Mutating an antibody against FliT

A lone arginine sits among acidic side chains on a helical face of FliT from Chitinimonas taiwanensis, beside a stretch of leucines and valines. This was the target site for an antibody Fv. All structures here were computed, and every change in binding was a prediction rather than a measurement.

Target sequence: MAYRDLLLSTQELQTLARQEEWDALLEALPRQQAAQQAIEAAAPNLQQMPAEQREVLVDLLQQVEAANKETMTRIAAWRAEVATILDEIDSTRANAQRLHRAYGA

Starting antibody: VH: EVKLEESGGGLVQPGGSMKLSCATSGFNFGPYPLDWVRQSPEKGLEWVAEIFGVLLSHATYYAESVKGRFTISRDDSKRRVYLQMNTLRAEDTGIYYCTGFDSDTFSFRYWGQGTLVTVSA VL: DVVMTQTPLSLPVSLGNQASISCRSSQSLLGSNGKNYLHWYLQKPGQSPKLLIYKASNRASGVPDRFSGSGSGTDFTLKISRVEAEDLGVYFCSQNYYFPETFGSGTKLEIK

Predicted starting complex, target first:
Amino acid sequence: MAYRDLLLSTQELQTLARQEEWDALLEALPRQQAAQQAIEAAAPNLQQMPAEQREVLVDLLQQVEAANKETMTRIAAWRAEVATILDEIDSTRANAQRLHRAYGA
Amino acid sequence: EVKLEESGGGLVQPGGSMKLSCATSGFNFGPYPLDWVRQSPEKGLEWVAEIFGVLLSHATYYAESVKGRFTISRDDSKRRVYLQMNTLRAEDTGIYYCTGFDSDTFSFRYWGQGTLVTVSA
Amino acid sequence: DVVMTQTPLSLPVSLGNQASISCRSSQSLLGSNGKNYLHWYLQKPGQSPKLLIYKASNRASGVPDRFSGSGSGTDFTLKISRVEAEDLGVYFCSQNYYFPETFGSGTKLEIK
């Protein structure tokens, strides 16, 4: 259950990043964080998990990592683009505040 | 090209300690399990320890023969995995391999060249 | 722990001939999904082990088709249809259906 929620929320972020829907991406982040926290709280004992289930889990986590990597790459490209725009406009108050909230700078 | 490279082996007295290190490159092992496997003439290949990626909170598992004496850890930012070996015994003598677990084959697909640990007076 | 028994321990063979190596596990490695969690490794002289066959019958990338794996449950076989000099070394089976993962003692393939 929690692992499927992690995959689905991660794929949602990936889709939003591909579509450049950055506001929606920021609004979707808490779902991924909640799924990750649920996994950490469950603290599964992989040693006692059947091999069939461990294989499915390892594959699912690989899919999550691949999607996260793409999302982070697209976010980094967007941050670089925004930084270029801010340099050109020399308008720091309004846009810088949005960028601080969006990217944590 | 995927590369795993062990270091830190050598001669050590019984009861002593040693820390092995493994540098990984050519593949992002961050989400993947990383393992230590050892080889000796007496026991052949023997799984020693495994550490999972950050999505499983770096969960660790140990062979019964080393539990309480060995500690596996990883530093994903440095792309390294470590094996801290304490209270070493003669039966810990062997070649220690760093291995990468592969989800597609569900097996140890990637192996380093190994580092020799000799526990002897 | 699951005991993996390989036979023979030493297998002398003439180049070009077939070689057959047996691996038996003390417990079934057949999962409910129909997969056998048994793997074969080759360790050539002076090298680390390398994955040869995974899940009983699947060749790893780059492994020639003269290698084939078969079997299910507790009894598994690795066959080399035409042995070449590069095939020399020690062959290990392993299982990871049960914790901990365990290995066979190895079969040394030698030229006769």
């Amino acid at each position: 259950m929690a692992y499927r929620d992690l995959l689905l929320s991660t794929q949602e972020l990936q889709t939003l990043a591909r579509q450049e829907e950055w506001d929606a991406l920021l609004e979707a982040l808490p779902r991924q964080q909640a799924a990750q926290q649920a996994i950490e709280a469950a603290a599964p004992n992989l040693q006692q998990m059947p091999a069939e289930q461990r294989e499915v889990l390892v594959d699912l986590l690989q899919q999550v990592e691949a999607a996260n990597k793409e999302t982070m790459t697209r976010i980094a490209a967007w941050r670089a683009e925004v930084a270029t725009i801010l340099d050109e406009i020399d308008s720091t108050r309004a846009n810088a505040q949005r960028l601080h909230r969006a990217y944590g700078a | 090209e995927v590369k795993l490279e062990e270091s830190g082996g050598g001669l050590v007295q019984p009861g002593g300690s040693m820390k092995l290190s493994c540098a990984t490159s050519g593949f992002n092992f961050g989400p993947y399990p990383l393992d230590w496997v050892r080889q000796s003439p007496e026991k052949g290949l023997e799984w020693v320890a495994e550490i999972f990626g950050v999505l499983l909170s770096h969960a660790t598992y140990y062979a019964e023969s080393v539990k309480g004496r060995f500690t596996i850890s990883r530093d994903d930012s440095k792309r390294r995995v470590y094996l801290q070996m304490n209270t070493l015994r003669a039966e810990d003598t062997g070649i220690y391999y760093c291995t990468g677990f592969d989800s597609d084959t569900f097996s140890f697909r990637y192996w380093g060249q190994g580092t020799l640990v000799t526990v002897s007076a | 722990d699951v005991v993996m028994t390989q036979t023979p321990l030493s297998l002398p063979v003439s180049l070009g001939n077939q070689a057959s190596i047996s691996c038996r596990s003390s417990q079934s490695l057949l999962g409910s999904n129909g997969k056998n969690y048994l793997h074969w490794y080759l360790q050539k002289p002076g090298q680390s082990p390398k994955l040869l066959i995974y899940k009983a019958s699947n060749r790893a990338s780059g492994v020639p088709d003269r290698f084939s794996g078969s079997g299910s449950g507790t009894d598994f076989t690795l066959k080399i249809s035409r042995v070449e000099a590069e095939d020399l070394g020690v062959y290990f089976c392993s299982q990871n259906y049960y914790f901990p993962e365990t290995f066979g003692s190895g079969t040394k393939l030698e030229i006769k």

Antibody residues carry H: for the heavy chain or L: for the light, and unprefixed residues are the target's. Numbering runs sequentially along each chain. Each trial mutated the template, meaning the best design so far, and was compared with it.

Trial 1. Lysine in place of H:Phe106, serine in place of L:Gly31, asparagine in place of L:Lys35 and glutamate in place of L:Tyr97 were together predicted to diminish binding greatly. No reliable complex emerged. In the template, H:Phe106 lay against Arg54 and Glu55, L:Lys35 formed a salt bridge with Glu55, and L:Gly31 and L:Tyr97 adjoined Glu52. Losing the bridge and putting acid beside acid were plausible costs, but could not be separated.

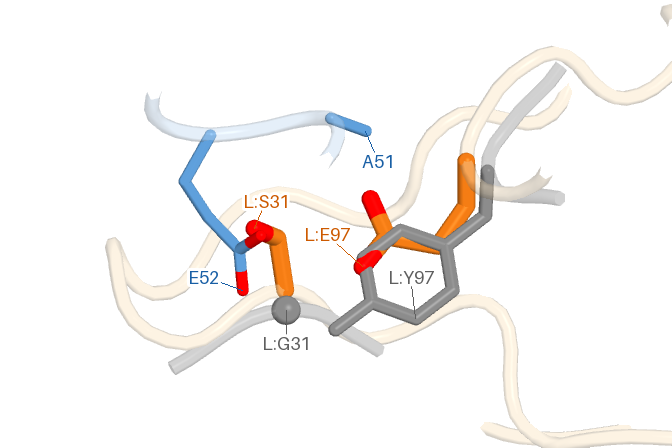
Glutamate in place of L:Tyr97 and serine in place of L:Gly31, overlaid on the earlier pose near Ala51 and Glu52, with old side chains gray, new ones orange and target residues blue. In every panel, a dashed line is a polar contact in that particular model; a bond that most other predictions lack is treated as absent in the text.

Trial 2. With tryptophan in place of L:Tyr97, in CDR-L3, the design ranked far lower. The tyrosine had rested on Ala51 and Glu52, hydrogen bonding to Glu52 and, through its backbone, to Arg54. The variant could not be placed reliably, perhaps because the larger ring did not fit.

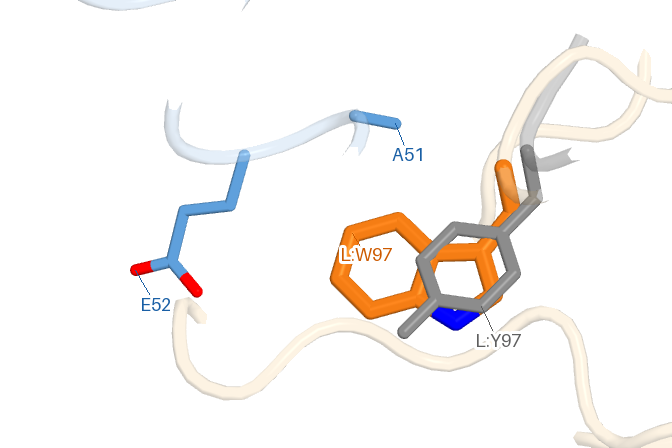
Tryptophan in place of L:Tyr97, with Ala51 and Glu52.

Trial 3. Valine in place of H:Phe52, in CDR-H2, left predicted binding about unchanged. The ring had leaned on Leu46, which valine only grazed, so that contact apparently contributed little.

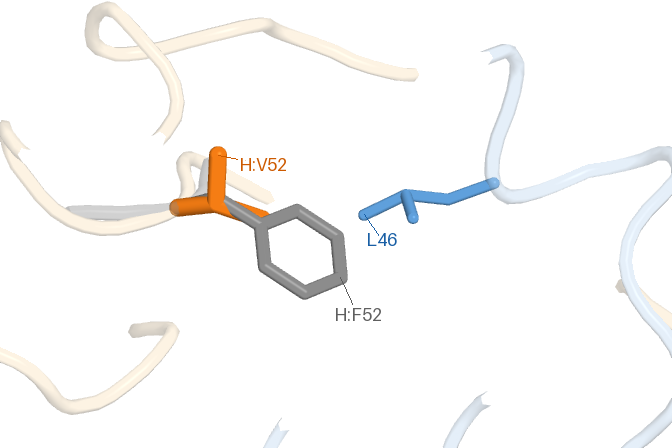
Valine in place of H:Phe52, with Leu46.

Trial 4. Leucine in place of H:Asn28, in CDR-H1, ranked level with the template. Asparagine had scarcely reached Glu65, whereas leucine met Ala66 and Lys69. Extra contact at this edge brought no evident benefit.

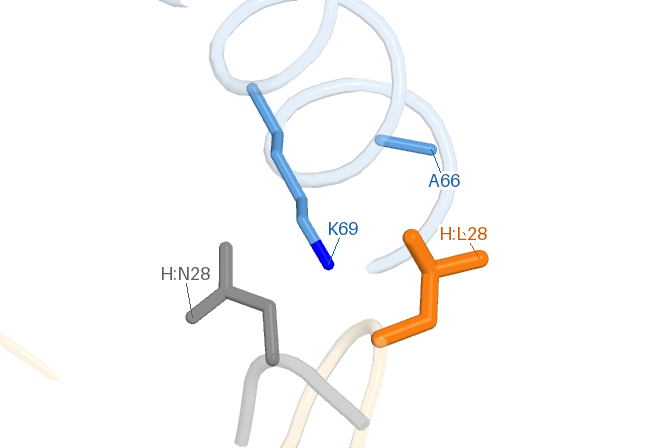
Leucine in place of H:Asn28 near Ala66 and Lys69, with the old binder overlaid on the new pose.

Trial 5. An antibody with tyrosine in place of H:Leu56, in CDR-H2, was predicted to bind more weakly. Leucine had nestled among Tyr3, Leu46 and Leu61. The variant's pose was uncertain, but a rigid ring with a polar tip may have suited this largely nonpolar spot poorly.

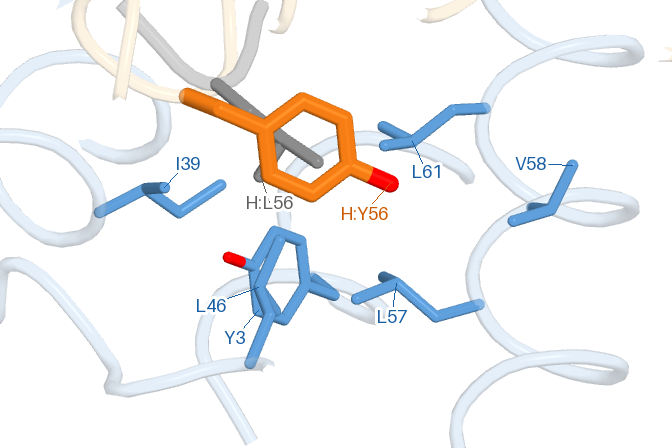
Tyrosine in place of H:Leu56, with Tyr3, Leu46, Leu61 and their neighbors.

Trial 6. Tryptophan in place of H:Phe52 was predicted to boost binding greatly, and this design became the template. The indole kept Leu46 and extended to Val58 and Leu61, probably covering hydrophobic surface that neither phenylalanine nor valine could span. Elsewhere, H:Pro31 gained contact with Leu61 and H:Tyr32 with Val58, while H:Asp104 no longer sat close to the like-charged Asp59.

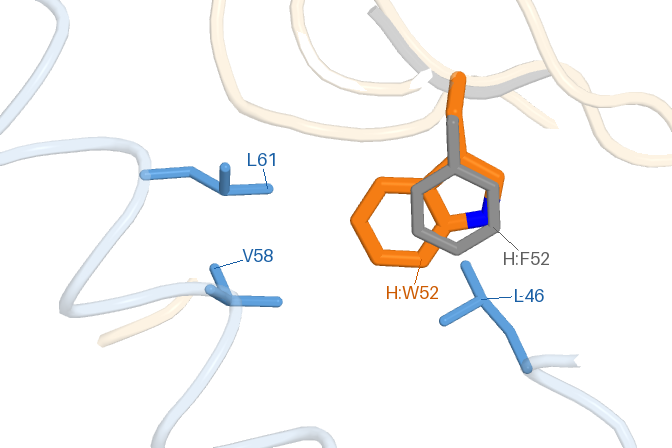
Tryptophan in place of H:Phe52, with Leu46, Val58 and Leu61.

Trial 7. Valine in place of L:Tyr97 made little difference to the ranking. The side-chain contacts with Ala51 and Glu52 disappeared, while the backbone hydrogen bond to Arg54 survived. Alongside trial 2, this suggested that the position tolerated shrinking better than enlargement.

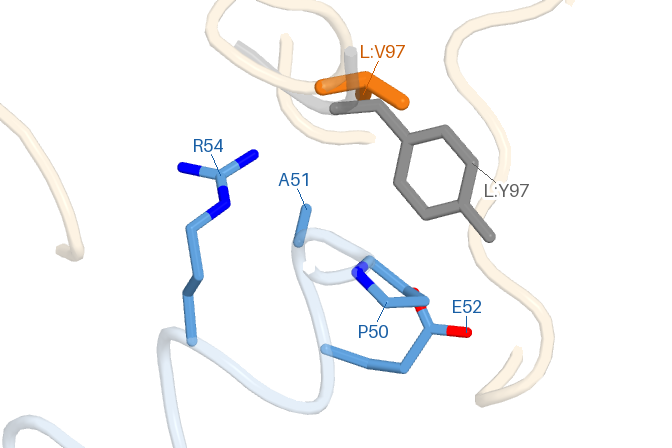
Valine in place of L:Tyr97, with Pro50, Ala51, Glu52 and Arg54.

Trial 8. Predicted binding held steady with alanine in place of L:Ser32, in CDR-L1. Serine had hydrogen bonded to Glu52 through both hydroxyl and backbone, and alanine kept only the backbone bond. The hydroxyl seemed dispensable, as often happens when water can substitute.

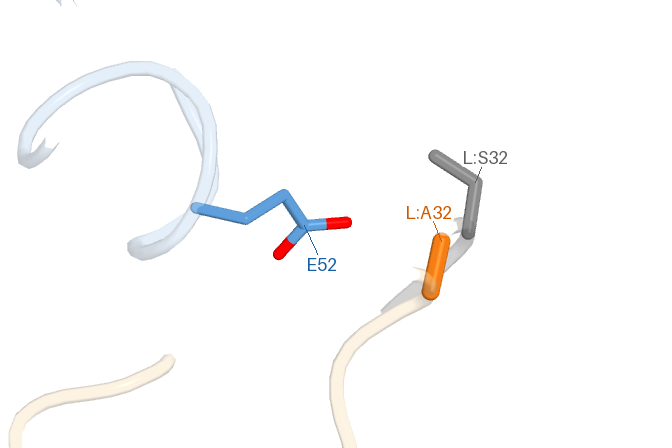
Alanine in place of L:Ser32, with Glu52.

Trial 9. With tryptophan in place of H:Leu55, in CDR-H2, the antibody was predicted to bind more tightly and became the template. Leucine had touched Leu61 and Val64, with a backbone hydrogen bond to Gln36. Tryptophan lay against Leu6, Gln36, Val64 and Asn68 and hydrogen bonded to Glu65, while H:Val54 took up a backbone bond to Gln36. A broad ring bearing an NH donor plausibly suited this mixed polar and nonpolar surface.

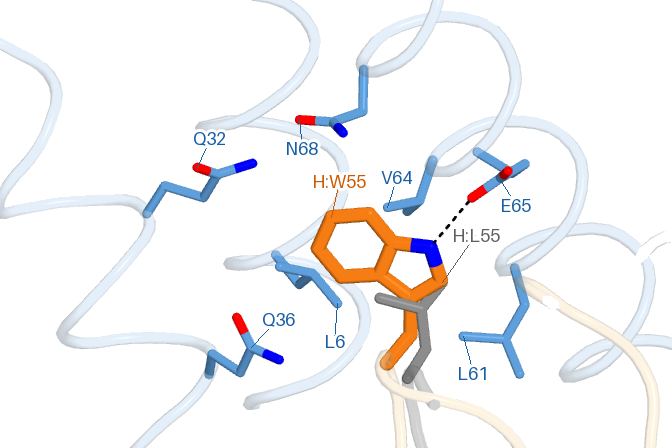
Tryptophan in place of H:Leu55, with Leu6, Gln36, Val64, Glu65, Asn68 and their neighbors.

Trial 10. Valine in place of H:Gly30, isoleucine in place of H:Tyr32, alanine in place of H:Leu56 and asparagine in place of L:Phe99 together ranked higher, and all were carried forward. In CDR-H1, valine made fuller contact with Glu65, while isoleucine stayed against Gln62 but lost tyrosine's hydrogen bond there and its contact with Val58. Alanine largely withdrew from Tyr3 and Leu61. In CDR-L3, asparagine kept the contact with Gln47 and added a hydrogen bond to its backbone. Among other shifts, H:Trp52 reached Leu57 and H:Pro33 reached Val58. No single mutation could be credited.

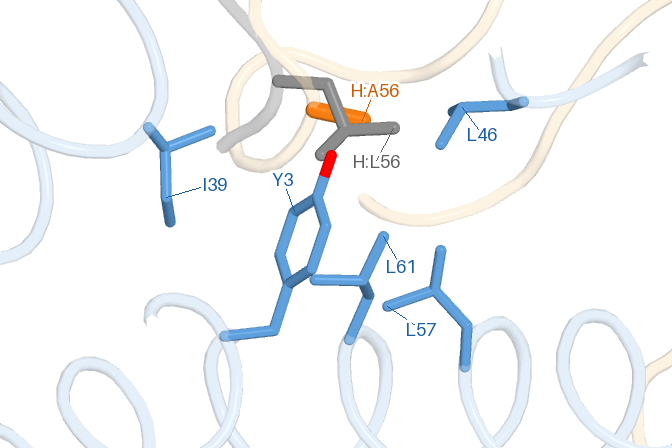
Alanine in place of H:Leu56, with Tyr3, Ile39, Leu46, Leu57 and Leu61.

Trial 11. Threonine in place of H:Trp55, lysine in place of H:Phe106, asparagine in place of L:Lys35 and leucine in place of L:Asn96 ranked far lower as a set. Threonine only skimmed the surface tryptophan had covered, and both the L:Lys35 salt bridge to Glu55 and the L:Asn96 backbone bond to Arg54 vanished. New salt bridges, from H:Lys106 to Asp59 and H:Glu50 to Arg54, apparently could not offset the combined losses.

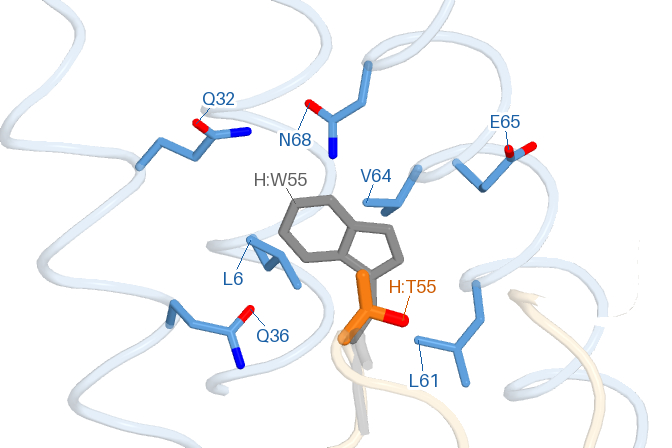
Threonine in place of H:Trp55, with Leu6, Gln36, Val64, Glu65, Asn68 and their neighbors.

Trial 12. Isoleucine in place of H:Phe101, in CDR-H3, was predicted to bind about as well as the template. Both side chains rested on Val58, suggesting that this nonpolar contact did not require a ring.

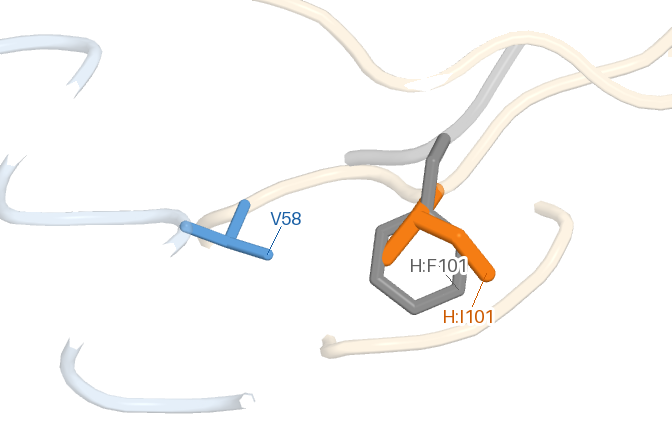
Isoleucine in place of H:Phe101, with Val58.

Trial 13. Arginine in place of L:Ser32 left the ranking essentially where it was. Despite the opposite charges, no salt bridge formed with Glu52. As with alanine, only the backbone hydrogen bond remained.

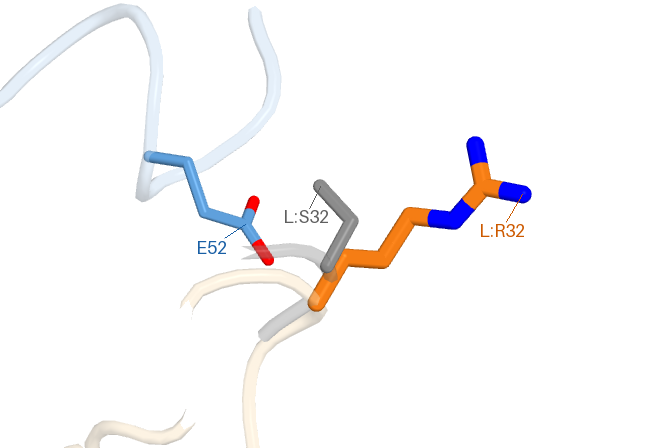
Arginine in place of L:Ser32, with Glu52.

Trial 14. Aspartate in place of H:Val54, threonine in place of H:Ser57, histidine in place of H:Phe106 and tryptophan in place of L:Tyr37 were jointly predicted to diminish binding. Aspartate, like valine, hardly met Gln36, while threonine settled against Ile39 and Glu40. Histidine hydrogen bonded to Glu55 but lost Arg54. Tryptophan touched Ala51, Glu52 and Glu55 without tyrosine's hydrogen bond to Glu55, and H:Ser103 lost contact with Val58 and Asp59. These mixed changes singled out no cause.

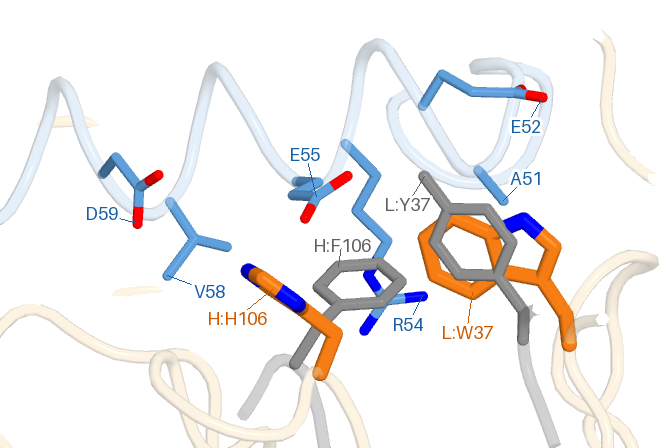
Tryptophan in place of L:Tyr37 and histidine in place of H:Phe106, with Ala51, Glu52, Arg54, Glu55, Val58 and Asp59.

Trial 15. Arginine in place of L:Lys35, in CDR-L1, had no clear effect on predicted binding. The salt bridge with Glu55 persisted, so either positive side chain seemed to serve.

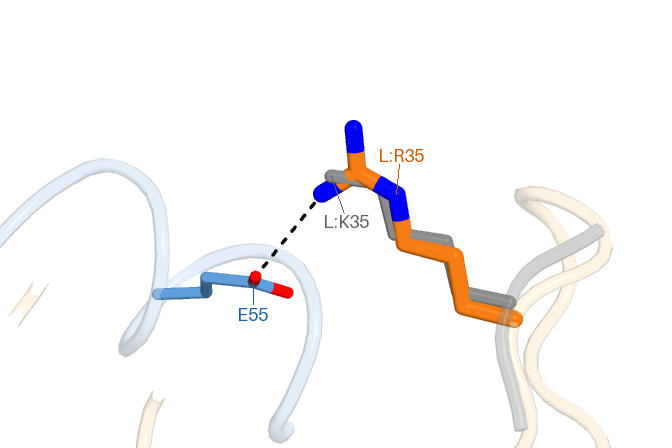
Arginine in place of L:Lys35, with Glu55.

Trial 16. A design with methionine in place of H:Pro31, valine in place of H:Trp52, tyrosine in place of H:Ser103 and histidine in place of L:Lys55 was predicted to bind far more weakly. It yielded no trustworthy pose. In the template, proline met Gln62 and Glu65, tryptophan covered the hydrophobic patch, serine hydrogen bonded to Gln62, and lysine paired with Glu55. Trials 3 and 6 made the loss of tryptophan a likely contributor, though it was not isolated here.

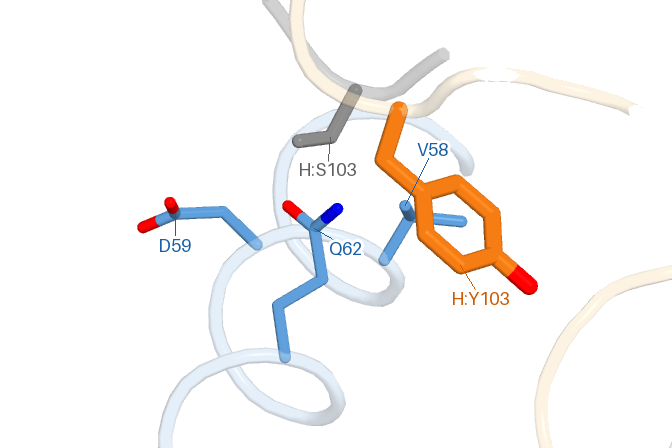
Tyrosine in place of H:Ser103, with Val58, Asp59 and Gln62.

Trial 17. Tyrosine in place of H:Ala56 ranked lower. Where alanine had made only glancing contact, tyrosine pressed against Tyr3, Ala43, Leu46, Leu57 and Leu61 and hydrogen bonded to Tyr3 and the Pro44 backbone. These added contacts did not explain the drop, which nevertheless agreed with trial 5.

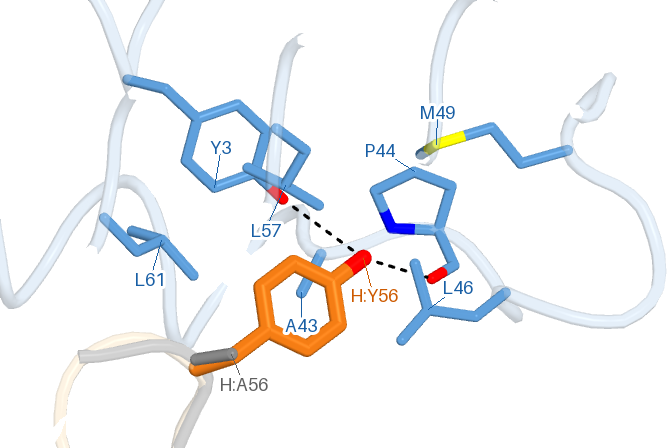
Tyrosine in place of H:Ala56, with Tyr3, Ala43, Pro44, Leu46, Leu57, Leu61 and Met49.

The best design overall came from trial 10 and included the tryptophans from trials 6 and 9. It ranked far higher than the start, with a confidently modelled interface.

Final antibody: VH: EVKLEESGGGLVQPGGSMKLSCATSGFNFVPIPLDWVRQSPEKGLEWVAEIWGVWASHATYYAESVKGRFTISRDDSKRRVYLQMNTLRAEDTGIYYCTGFDSDTFSFRYWGQGTLVTVSA VL: DVVMTQTPLSLPVSLGNQASISCRSSQSLLGSNGKNYLHWYLQKPGQSPKLLIYKASNRASGVPDRFSGSGSGTDFTLKISRVEAEDLGVYFCSQNYYNPETFGSGTKLEIK

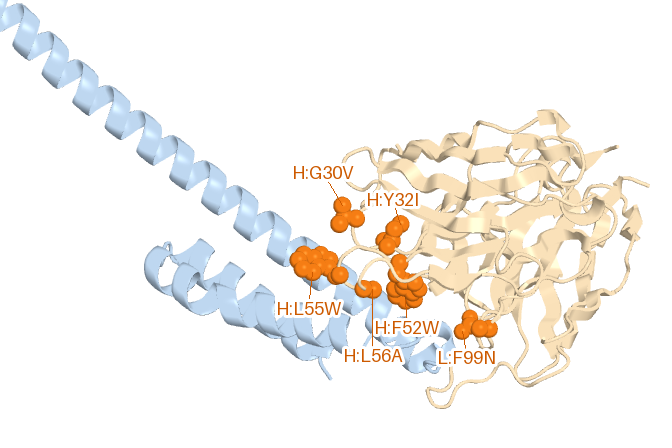
The final complex, with the target pale blue, the antibody pale orange and side chains that differ from the start as orange spheres.

Against this FliT surface, the predictions favored large aromatic side chains at two CDR-H2 positions: H:Trp52 over Leu46, Leu57, Val58 and Leu61, and H:Trp55 against Leu6, Val64 and Asn68, with a hydrogen bond to Glu65. The best design also met Glu55 with positive charges at L:Lys35 and L:Lys55 and a hydroxyl at L:Tyr37, with H:Phe106 alongside. Hydrogen bonds tied H:Ser103 to Gln62, L:Asn96 to Arg54, and H:Tyr61 and L:Asn99 to the backbone of Leu46 and Gln47. The individual value of these supporting contacts was not established.

The predictions allowed latitude at L:Ser32, another nonpolar residue at H:Phe101 and arginine at L:Lys35. They disfavored tyrosine at H:56, where leucine or alanine served, tryptophan at L:97, and every combination that disturbed the partners of Glu55. Added bulk paid off at particular positions, and more contact alone did not ensure tighter predicted binding.